Mutating a minibinder against a GNAT family N-acetyltransferase

The target is a GNAT family N-acetyltransferase, one of a large group of enzymes that typically transfer an acetyl group from acetyl-CoA to an amine.

Its sequence, which may cover just one domain: MEEKYEFRSKYFEELNINEFYEIVKARYEVFACEQEITCENDFDDRDRECIHLFIVDKDTKNENIAGYCRLLPAGLAYDEASIGRVLIQKKYRNKGLAKEMMIRAIEDIKKEFNTDKITLSAQSYIKNLYKSVGFMEVSDEYDEAGIPHIKMKYRI

The starting design, a 68-residue minibinder: MSEIEELRADIALLRRFIAEMRGHVDYLREKSGDDPRSQAAIRAIEGLISLVESVLAEVEAKLARALQ

This is the structural model for those sequences.
């Protein structure tokens, strides 16, 4: 990871208010405001049960959020642990941050949830990102809120 | 900045963000009619508003205690 990007992993209660605000803003801007991607933004009360993994841009005065995902323990979304709400903000795309974030997510799940069994529902167009870090397709395409998805699992 | 002033700034920030999101929901309801994708967007934003409101309530309670 380049020095200007810092990865932070925090349970909901560990977020300070600025971190909370910036995370909510990033999810809102990417999923709700970038139009037509709102189906990826399943806002629910599970956010209090997750680890929030986010990338800050240290070169900005407000430590802008470059990327984000949430890590869910087993039993919350699936029988296994899960990763959701994956985003990289537009100006930070094509820098390898998504792959680095997924590697860190797998490490954090192993460390904090004591498991390497992970299930997620991926938008079909981005499935190669997940394959690049060891996920495998385990379903045919299915519709989720009007967008094609594929269920993927980490190293069965 | 004092603890009380930080808490007040946090409250103001969260309130402004809730107002912005509510404005977006109102816009979507006015412009979208009954389109299922727009309704899903509205439900998603309303869920986020609810989460931010719960955090706001916690900060407000903390401020109230600090002022005792």
């Amino acid at each position: 990871m380049e020095e200007k990007y810092e990865f932070r992993s925090k349970y909901f209660e560990e977020l300070n208010i600025n971190e909370f605000y910036e995370i909510v803003k990033a999810r809102y801007e990417v999923f709700a405001c970038e139009q037509e991607i709102t189906c990826e933004n399943d806002f629910d009360d599970r956010d209090r049960e997750c680890i929030h993994l986010f990338i800050v841009d240290k070169d900005t005065k407000n430590e802008n959020i470059a990327g984000y995902c949430r890590l869910l323990p087993a039993g919350l979304a699936y029988d296994e642990a899960s990763i959701g709400r994956v985003l990289i903000q537009k100006k930070y795309r094509n820098k390898g941050l998504a792959k680095e974030m997924m590697i860190r997510a797998i490490e954090d799940i192993k460390k904090e949830f004591n498991t390497d069994k992970i299930t997620l529902s991926a938008q079909s167009y981005i499935k190669n990102l997940y394959k690049s870090v060891g996920f495998m397709e385990v379903s045919d395409e299915y519709d989720e809120a009007g967008i094609p998805h594929i269920k993927m699992k980490y190293r069965i | 900045m004092s603890e009380i002033e930080e808490l007040r700034a946090d409250i103001a920030l969260l309130r402004r963000f809730i107002a912005e999101m509510r404005g977006h929901v109102d816009y979507l309801r006015e412009k979208s009619g009954d389109d299922p994708r727009s309704q899903a967007a509205i439900r998603a934003i309303e869920g986020l508003i609810s989460l931010v409101e719960s955090v706001l309530a916690e900060v407000e309670a903390k401020l109230a205690r600090a002022l005792q």

The site is mostly helical. On the target, Phe12, Ile17, Phe20, Tyr21, Val24 and Tyr28 form a largely hydrophobic surface, with Phe43 on a nearby loop and charged residues such as Asp47 and Arg48 alongside. The binder lays two helices across it. All structures and binding outcomes here come from computation, and none has been measured. Each round mutates the working design, meaning the best one so far, and is judged against it.

Round 1 tries A41D in the binder's second helix. The variant is predicted to bind far less strongly than the working design. Ala41 only grazes the target's Thr38, and with aspartate there the binder has no reliable placement. The acidic Glu36 of the target is nearby, so charge repulsion is one possible reason.

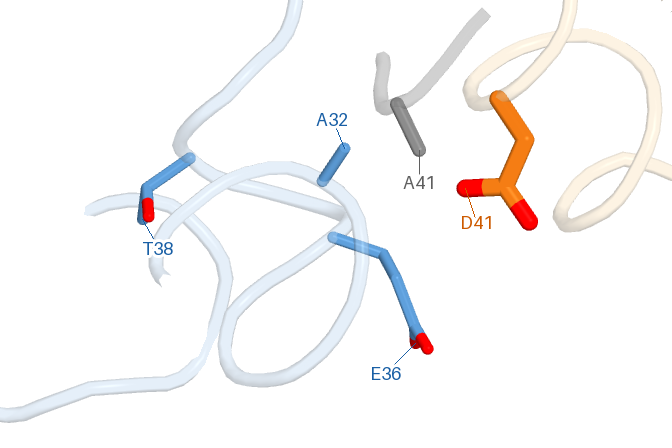
A41D, with the old side chain in gray, the new one in orange, and the target's Ala32, Glu36 and Thr38 in blue. Only one of the repeated predictions is pictured each time, with dashes for its possible hydrogen bonds; the text follows the consensus of the predictions, so the two can differ.

Round 2 combines F17Q, E20Q, I45F and S54T. The binder's modelled hold on the target is much weaker. Phe17, in the first helix, normally nestles among the target's Tyr21, Val24, Lys25 and Tyr28. The binder's Ile45 also rests on Tyr28, Glu20 brushes it, and Ser54 hydrogen-bonds to the target's Arg48. The new contacts are uncertain. Trading a well-packed ring for polar glutamine looks costly, but the four mutations cannot be separated.

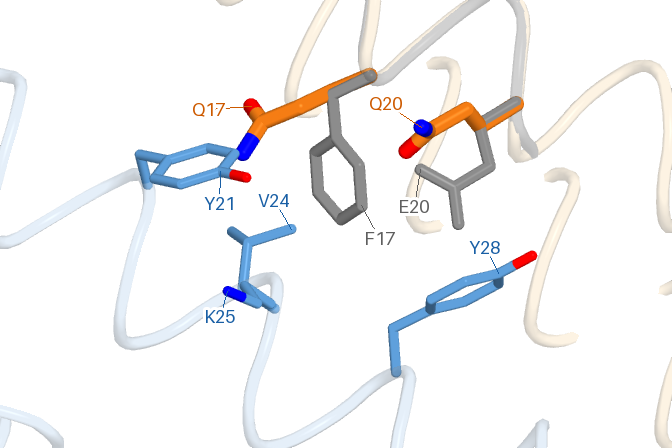
F17Q and E20Q, overlaid on the earlier design's pose, with the target's Tyr21, Val24, Lys25 and Tyr28.

Round 3 makes L51R in the second helix. In silico, affinity declines. Leu51 lies against the target's Phe12, Phe20 and Asp47. Arginine could in principle pair with that aspartate, but no dependable structure emerges to show it. The two aromatic rings probably favor a hydrophobic neighbor.

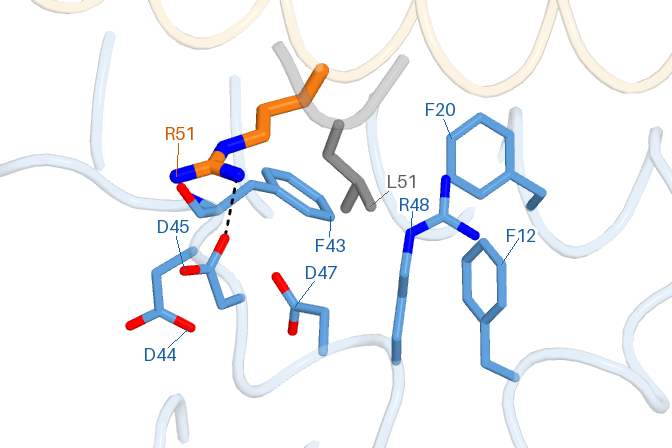
L51R among target residues including Phe12, Phe20, Asp47 and Arg48.

Round 4 brings D10S, R37M, V55A and E58I. Together they sharply reduce predicted binding. In the working design, Asp10 meets the target's Ile17, Arg37 skims its Thr38 and Gly146, Val55 covers its Phe12 and Phe20, and Glu58 forms a salt bridge with its Arg48. The variant cannot be placed with confidence. Alanine offers less packing surface and isoleucine cannot form a salt bridge, so either loss could contribute.

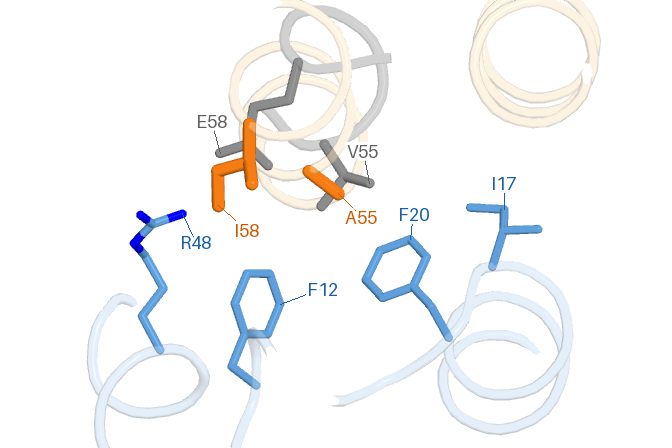
V55A and E58I with the target's Phe12, Ile17, Phe20 and Arg48.

Round 5 tests F17Y, R37Q, L51Y and V52K. This variant is expected to bind far more weakly than the working design. Apart from the lightly engaged Arg37, these binder positions all press into the hydrophobic surface, with Val52 against the target's Phe20 and Val24. Burying a lysine there would probably be expensive, though without a clear pose no single mutation can be blamed.

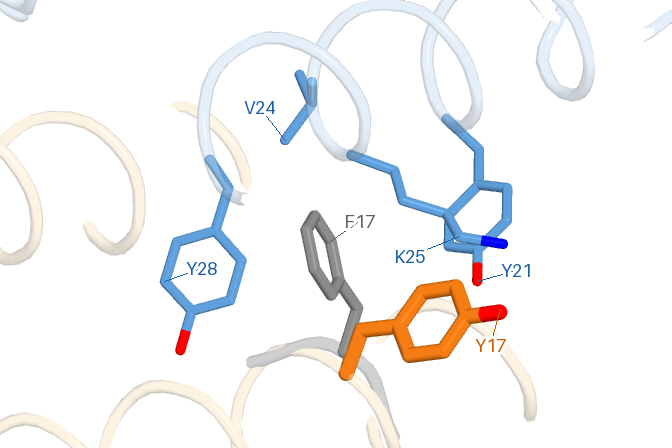
F17Y, superimposed on the earlier design's pose, beside the target's Tyr21, Val24, Lys25 and Tyr28.

Round 6 puts H24W in the first helix. The computed hold on the target is much weaker. His24 both leans on the target's Tyr28 and hydrogen-bonds to it, while tryptophan yields no trustworthy arrangement. Its larger ring carries its nitrogen in a different place, which may spoil both the fit and the bond.

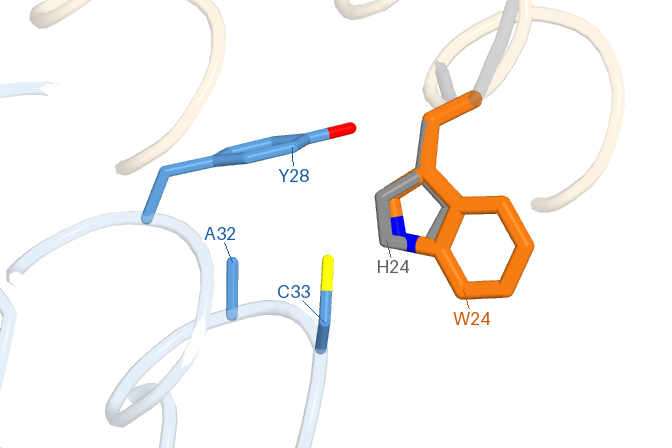
H24W, laid onto the earlier design's pose, with the target's Tyr28, Ala32 and Cys33.

Round 7 groups D10V, H24M, R37H and A44H. Predicted affinity falls far below that of the working design. Methionine cannot reproduce the histidine's hydrogen bond to the target's Tyr28, a plausible cost. However, the binder's Ala44, which sits against the target's Phe43, changes along with Asp10 and Arg37, and the resulting complex is too uncertain to reveal a cause.

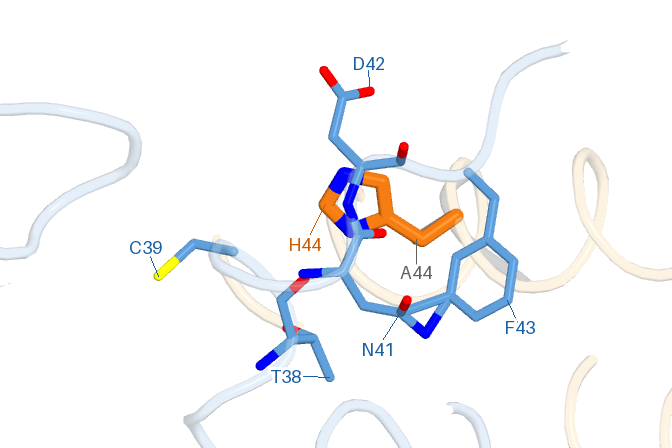
A44H, overlaid on the earlier design's pose, near the target's Thr38, Cys39, Asn41, Asp42 and Phe43.

Round 8 takes F17Y alone. The mutation greatly reduces modelled binding. Tyrosine adds only a hydroxyl, yet the binder no longer settles into a convincing position. The space among the target's Tyr21, Val24, Lys25 and Tyr28 may lack the room or a hydrogen-bond partner for a polar group. That would also fit the glutamine in round 2, and it means F17Y could account for round 5 by itself.

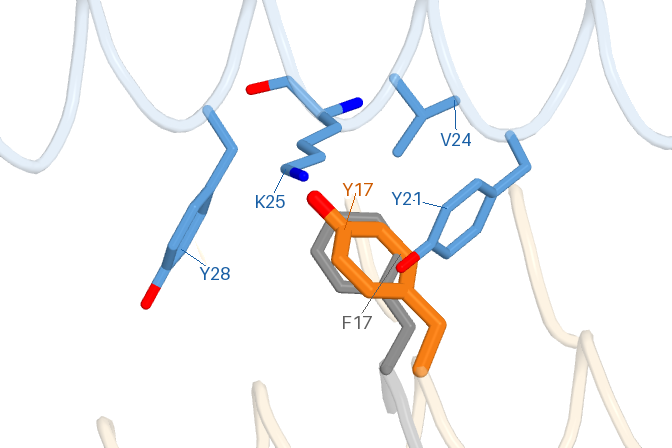
F17Y with the target's Tyr21, Val24, Lys25 and Tyr28.

Round 9 introduces A44F in the second helix. The variant is predicted to bind more strongly, and it becomes the working design. Where alanine touches the target's Phe43, phenylalanine reaches its Phe31, Ala32, Cys39 and Asp42. The ring seems to fill space that a methyl group leaves open, burying more nonpolar surface. Histidine at this position came with three other mutations in round 7, so that result says little about the room available.

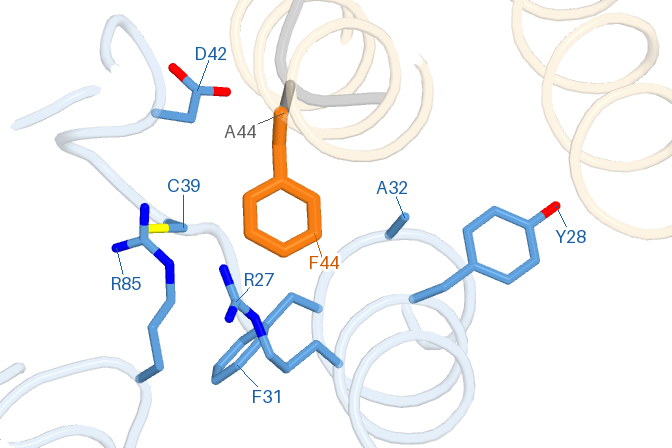
A44F among target residues including Phe31, Ala32, Cys39 and Asp42.

Round 10 applies E20V, R43T, V52T and E58N to the design carrying Phe44. The binder's predicted grip is far weaker. Beforehand, Glu20 grazes the target's Tyr28 and Arg43 lies on its Phe43. No reliable contacts are available afterward. Threonine at 52 would bring a hydroxyl to the target's hydrophobic Phe20 and Val24, and asparagine at 58 gives up the charge that pairs with its Arg48. Both are reasonable suspects.

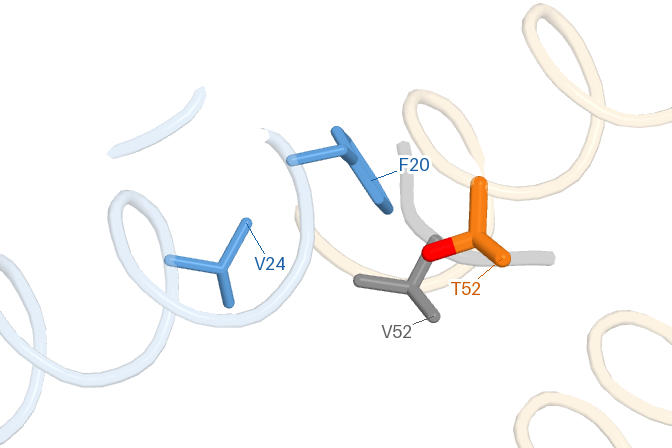
V52T beside the target's Phe20 and Val24.

Round 11 tries S54L in the second helix. Computed affinity drops steeply. Ser54 hydrogen-bonds to the target's Arg48, whereas leucine makes only glancing contact with it. The lost bond is the likely explanation, since a hydrocarbon side chain has no oxygen to offer arginine.

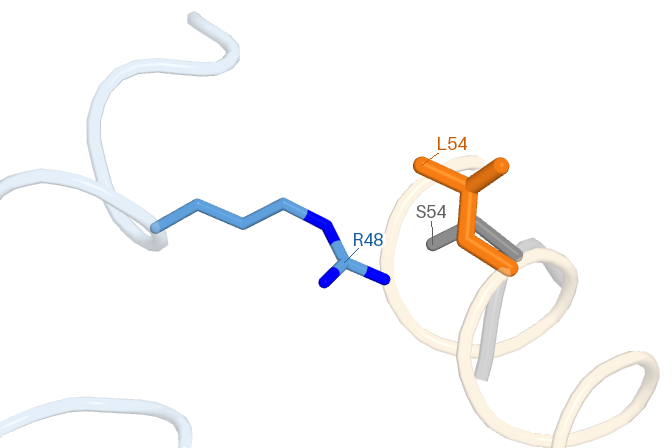
S54L next to the target's Arg48.

Round 12 makes L14W in the first helix. It cuts predicted binding by a wide margin. Leu14 fits against the target's Phe20, and the tryptophan variant has no well-defined pose. Unlike the alanine at 44, this leucine may already fill its space, so extra bulk could push the helix away.

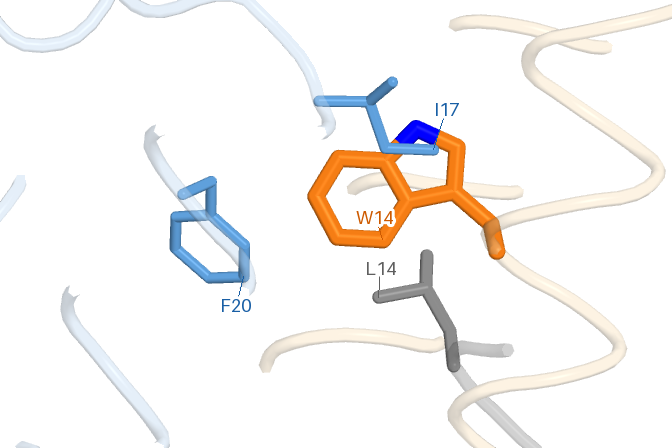
L14W with the target's Ile17 and Phe20.

Round 13 tests L48E in the second helix. The variant is expected to bind more strongly than the working design, so Glu48 is carried forward with Phe44. Leu48 rests on the target's Val24 and Tyr28. Glutamate keeps the Val24 contact, loses Tyr28 and forms a salt bridge with the target's Arg27. It also comes close to the like-charged Asp47 on the target, but the new pairing apparently outweighs that cost. Glutamate can serve both roles because its stem is nonpolar and only its tip is charged.

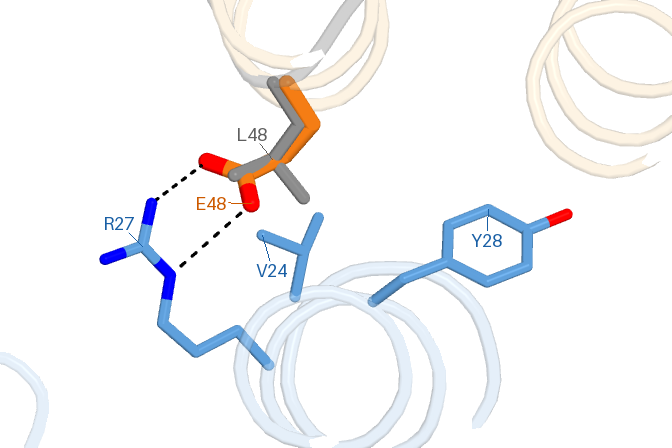
L48E with the target's Val24, Arg27 and Tyr28.

Round 14 moves one helical turn along to V52L. The modelled hold on the target is much weaker. Val52 sits on the target's Phe20 and Val24, and with leucine the placement becomes uncertain. Both residues are hydrophobic, so the trouble is probably shape, with leucine reaching farther than this spot allows.

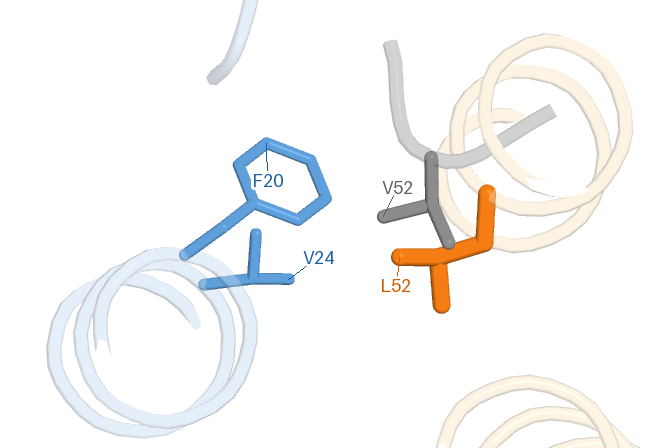
V52L beside the target's Phe20 and Val24.

Round 15 combines L28R and R29Q in the first helix with R37K and A41V in the second. In silico, affinity improves, and all four join the working design. Leu28 has no lasting contact with the target, but Arg28 lies against its Glu36 and forms a salt bridge. Position 37 shifts from the target's Ile37 to Glu36. Where Ala41 only brushes Glu36, valine packs against both it and the target's Ala32. Position 29 makes no consistent contact either way.

No mutation is isolated here, but the group appears to extend the interface around the target's Glu36. That reading also fits round 1, where position 41 brings a negative charge into the same neighborhood.

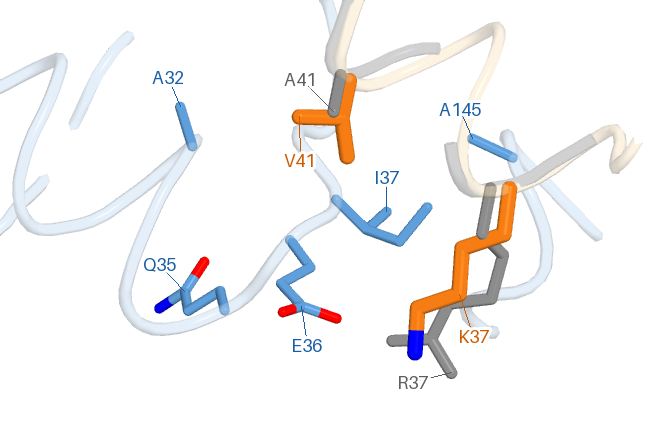
R37K and A41V with the target's Ala32, Gln35, Glu36, Ile37 and Ala145.

Round 16 makes E58A in the second helix. The mutation strongly reduces predicted binding. Alanine cannot keep glutamate's salt bridge to the target's Arg48, and no credible pose remains. This single change suggests that the bridge matters, and that its loss may have contributed in rounds 4 and 10.

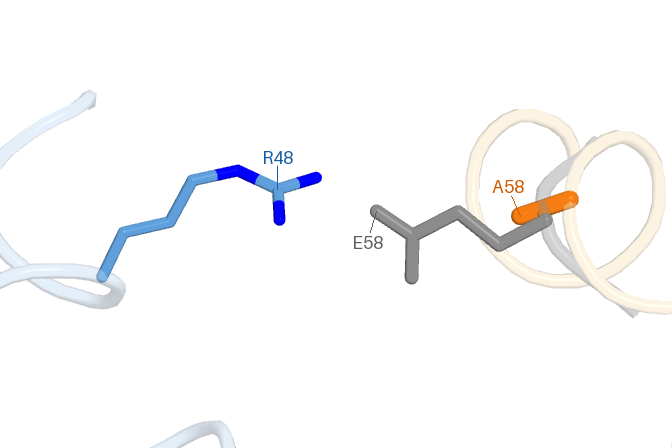
E58A next to the target's Arg48.

The best design overall is the one from round 15, carrying L28R, R29Q, R37K, A41V, A44F and L48E. It is predicted to bind far better than the starting design, and its interface is modelled with confidence.

Its sequence: MSEIEELRADIALLRRFIAEMRGHVDYRQEKSGDDPKSQAVIRFIEGEISLVESVLAEVEAKLARALQ

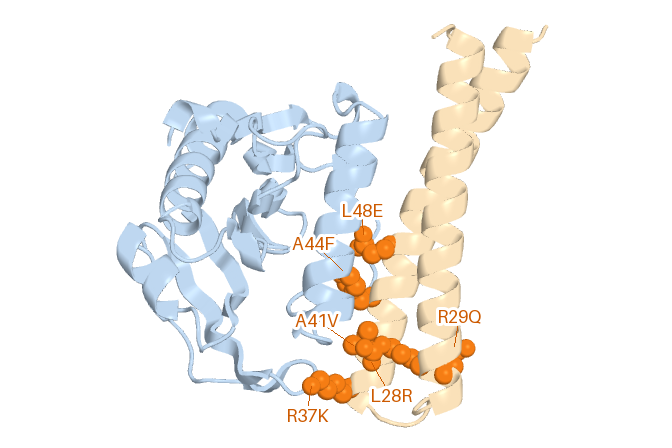
The whole final complex, with the target in pale blue, the binder in pale orange, and side chains that differ from the start as orange spheres.

For this target, the predictions favor a closely fitted hydrophobic center. The binder's Phe17 sits among the target's Tyr21, Val24, Lys25 and Tyr28, while its Leu14, Leu51, Val52 and Val55 gather around the target's Phe20. Binder position 44 suits a large nonpolar ring, which in the final complex contacts the target's Arg27, Phe31, Ala32, Thr38 and Arg85.

Around that center, they favor polar side chains with specific partners: histidine at 24 for the target's Tyr28, glutamate at 48 for its Arg27, and serine at 54 with glutamate at 58 for its Arg48. The binder's Arg28, Lys37 and Val41 suit the region around the target's Glu36, though they are supported only as part of a group.

The predictions argue against a hydroxyl on the binder's Phe17, tryptophan at 14 or 24, leucine at 52, aspartate at 41, arginine at 51, and removing either partner of the target's Arg48. Added bulk seems to pay where there is space to fill, and added charge where it can reach an opposite charge while the hydrophobic center stays packed.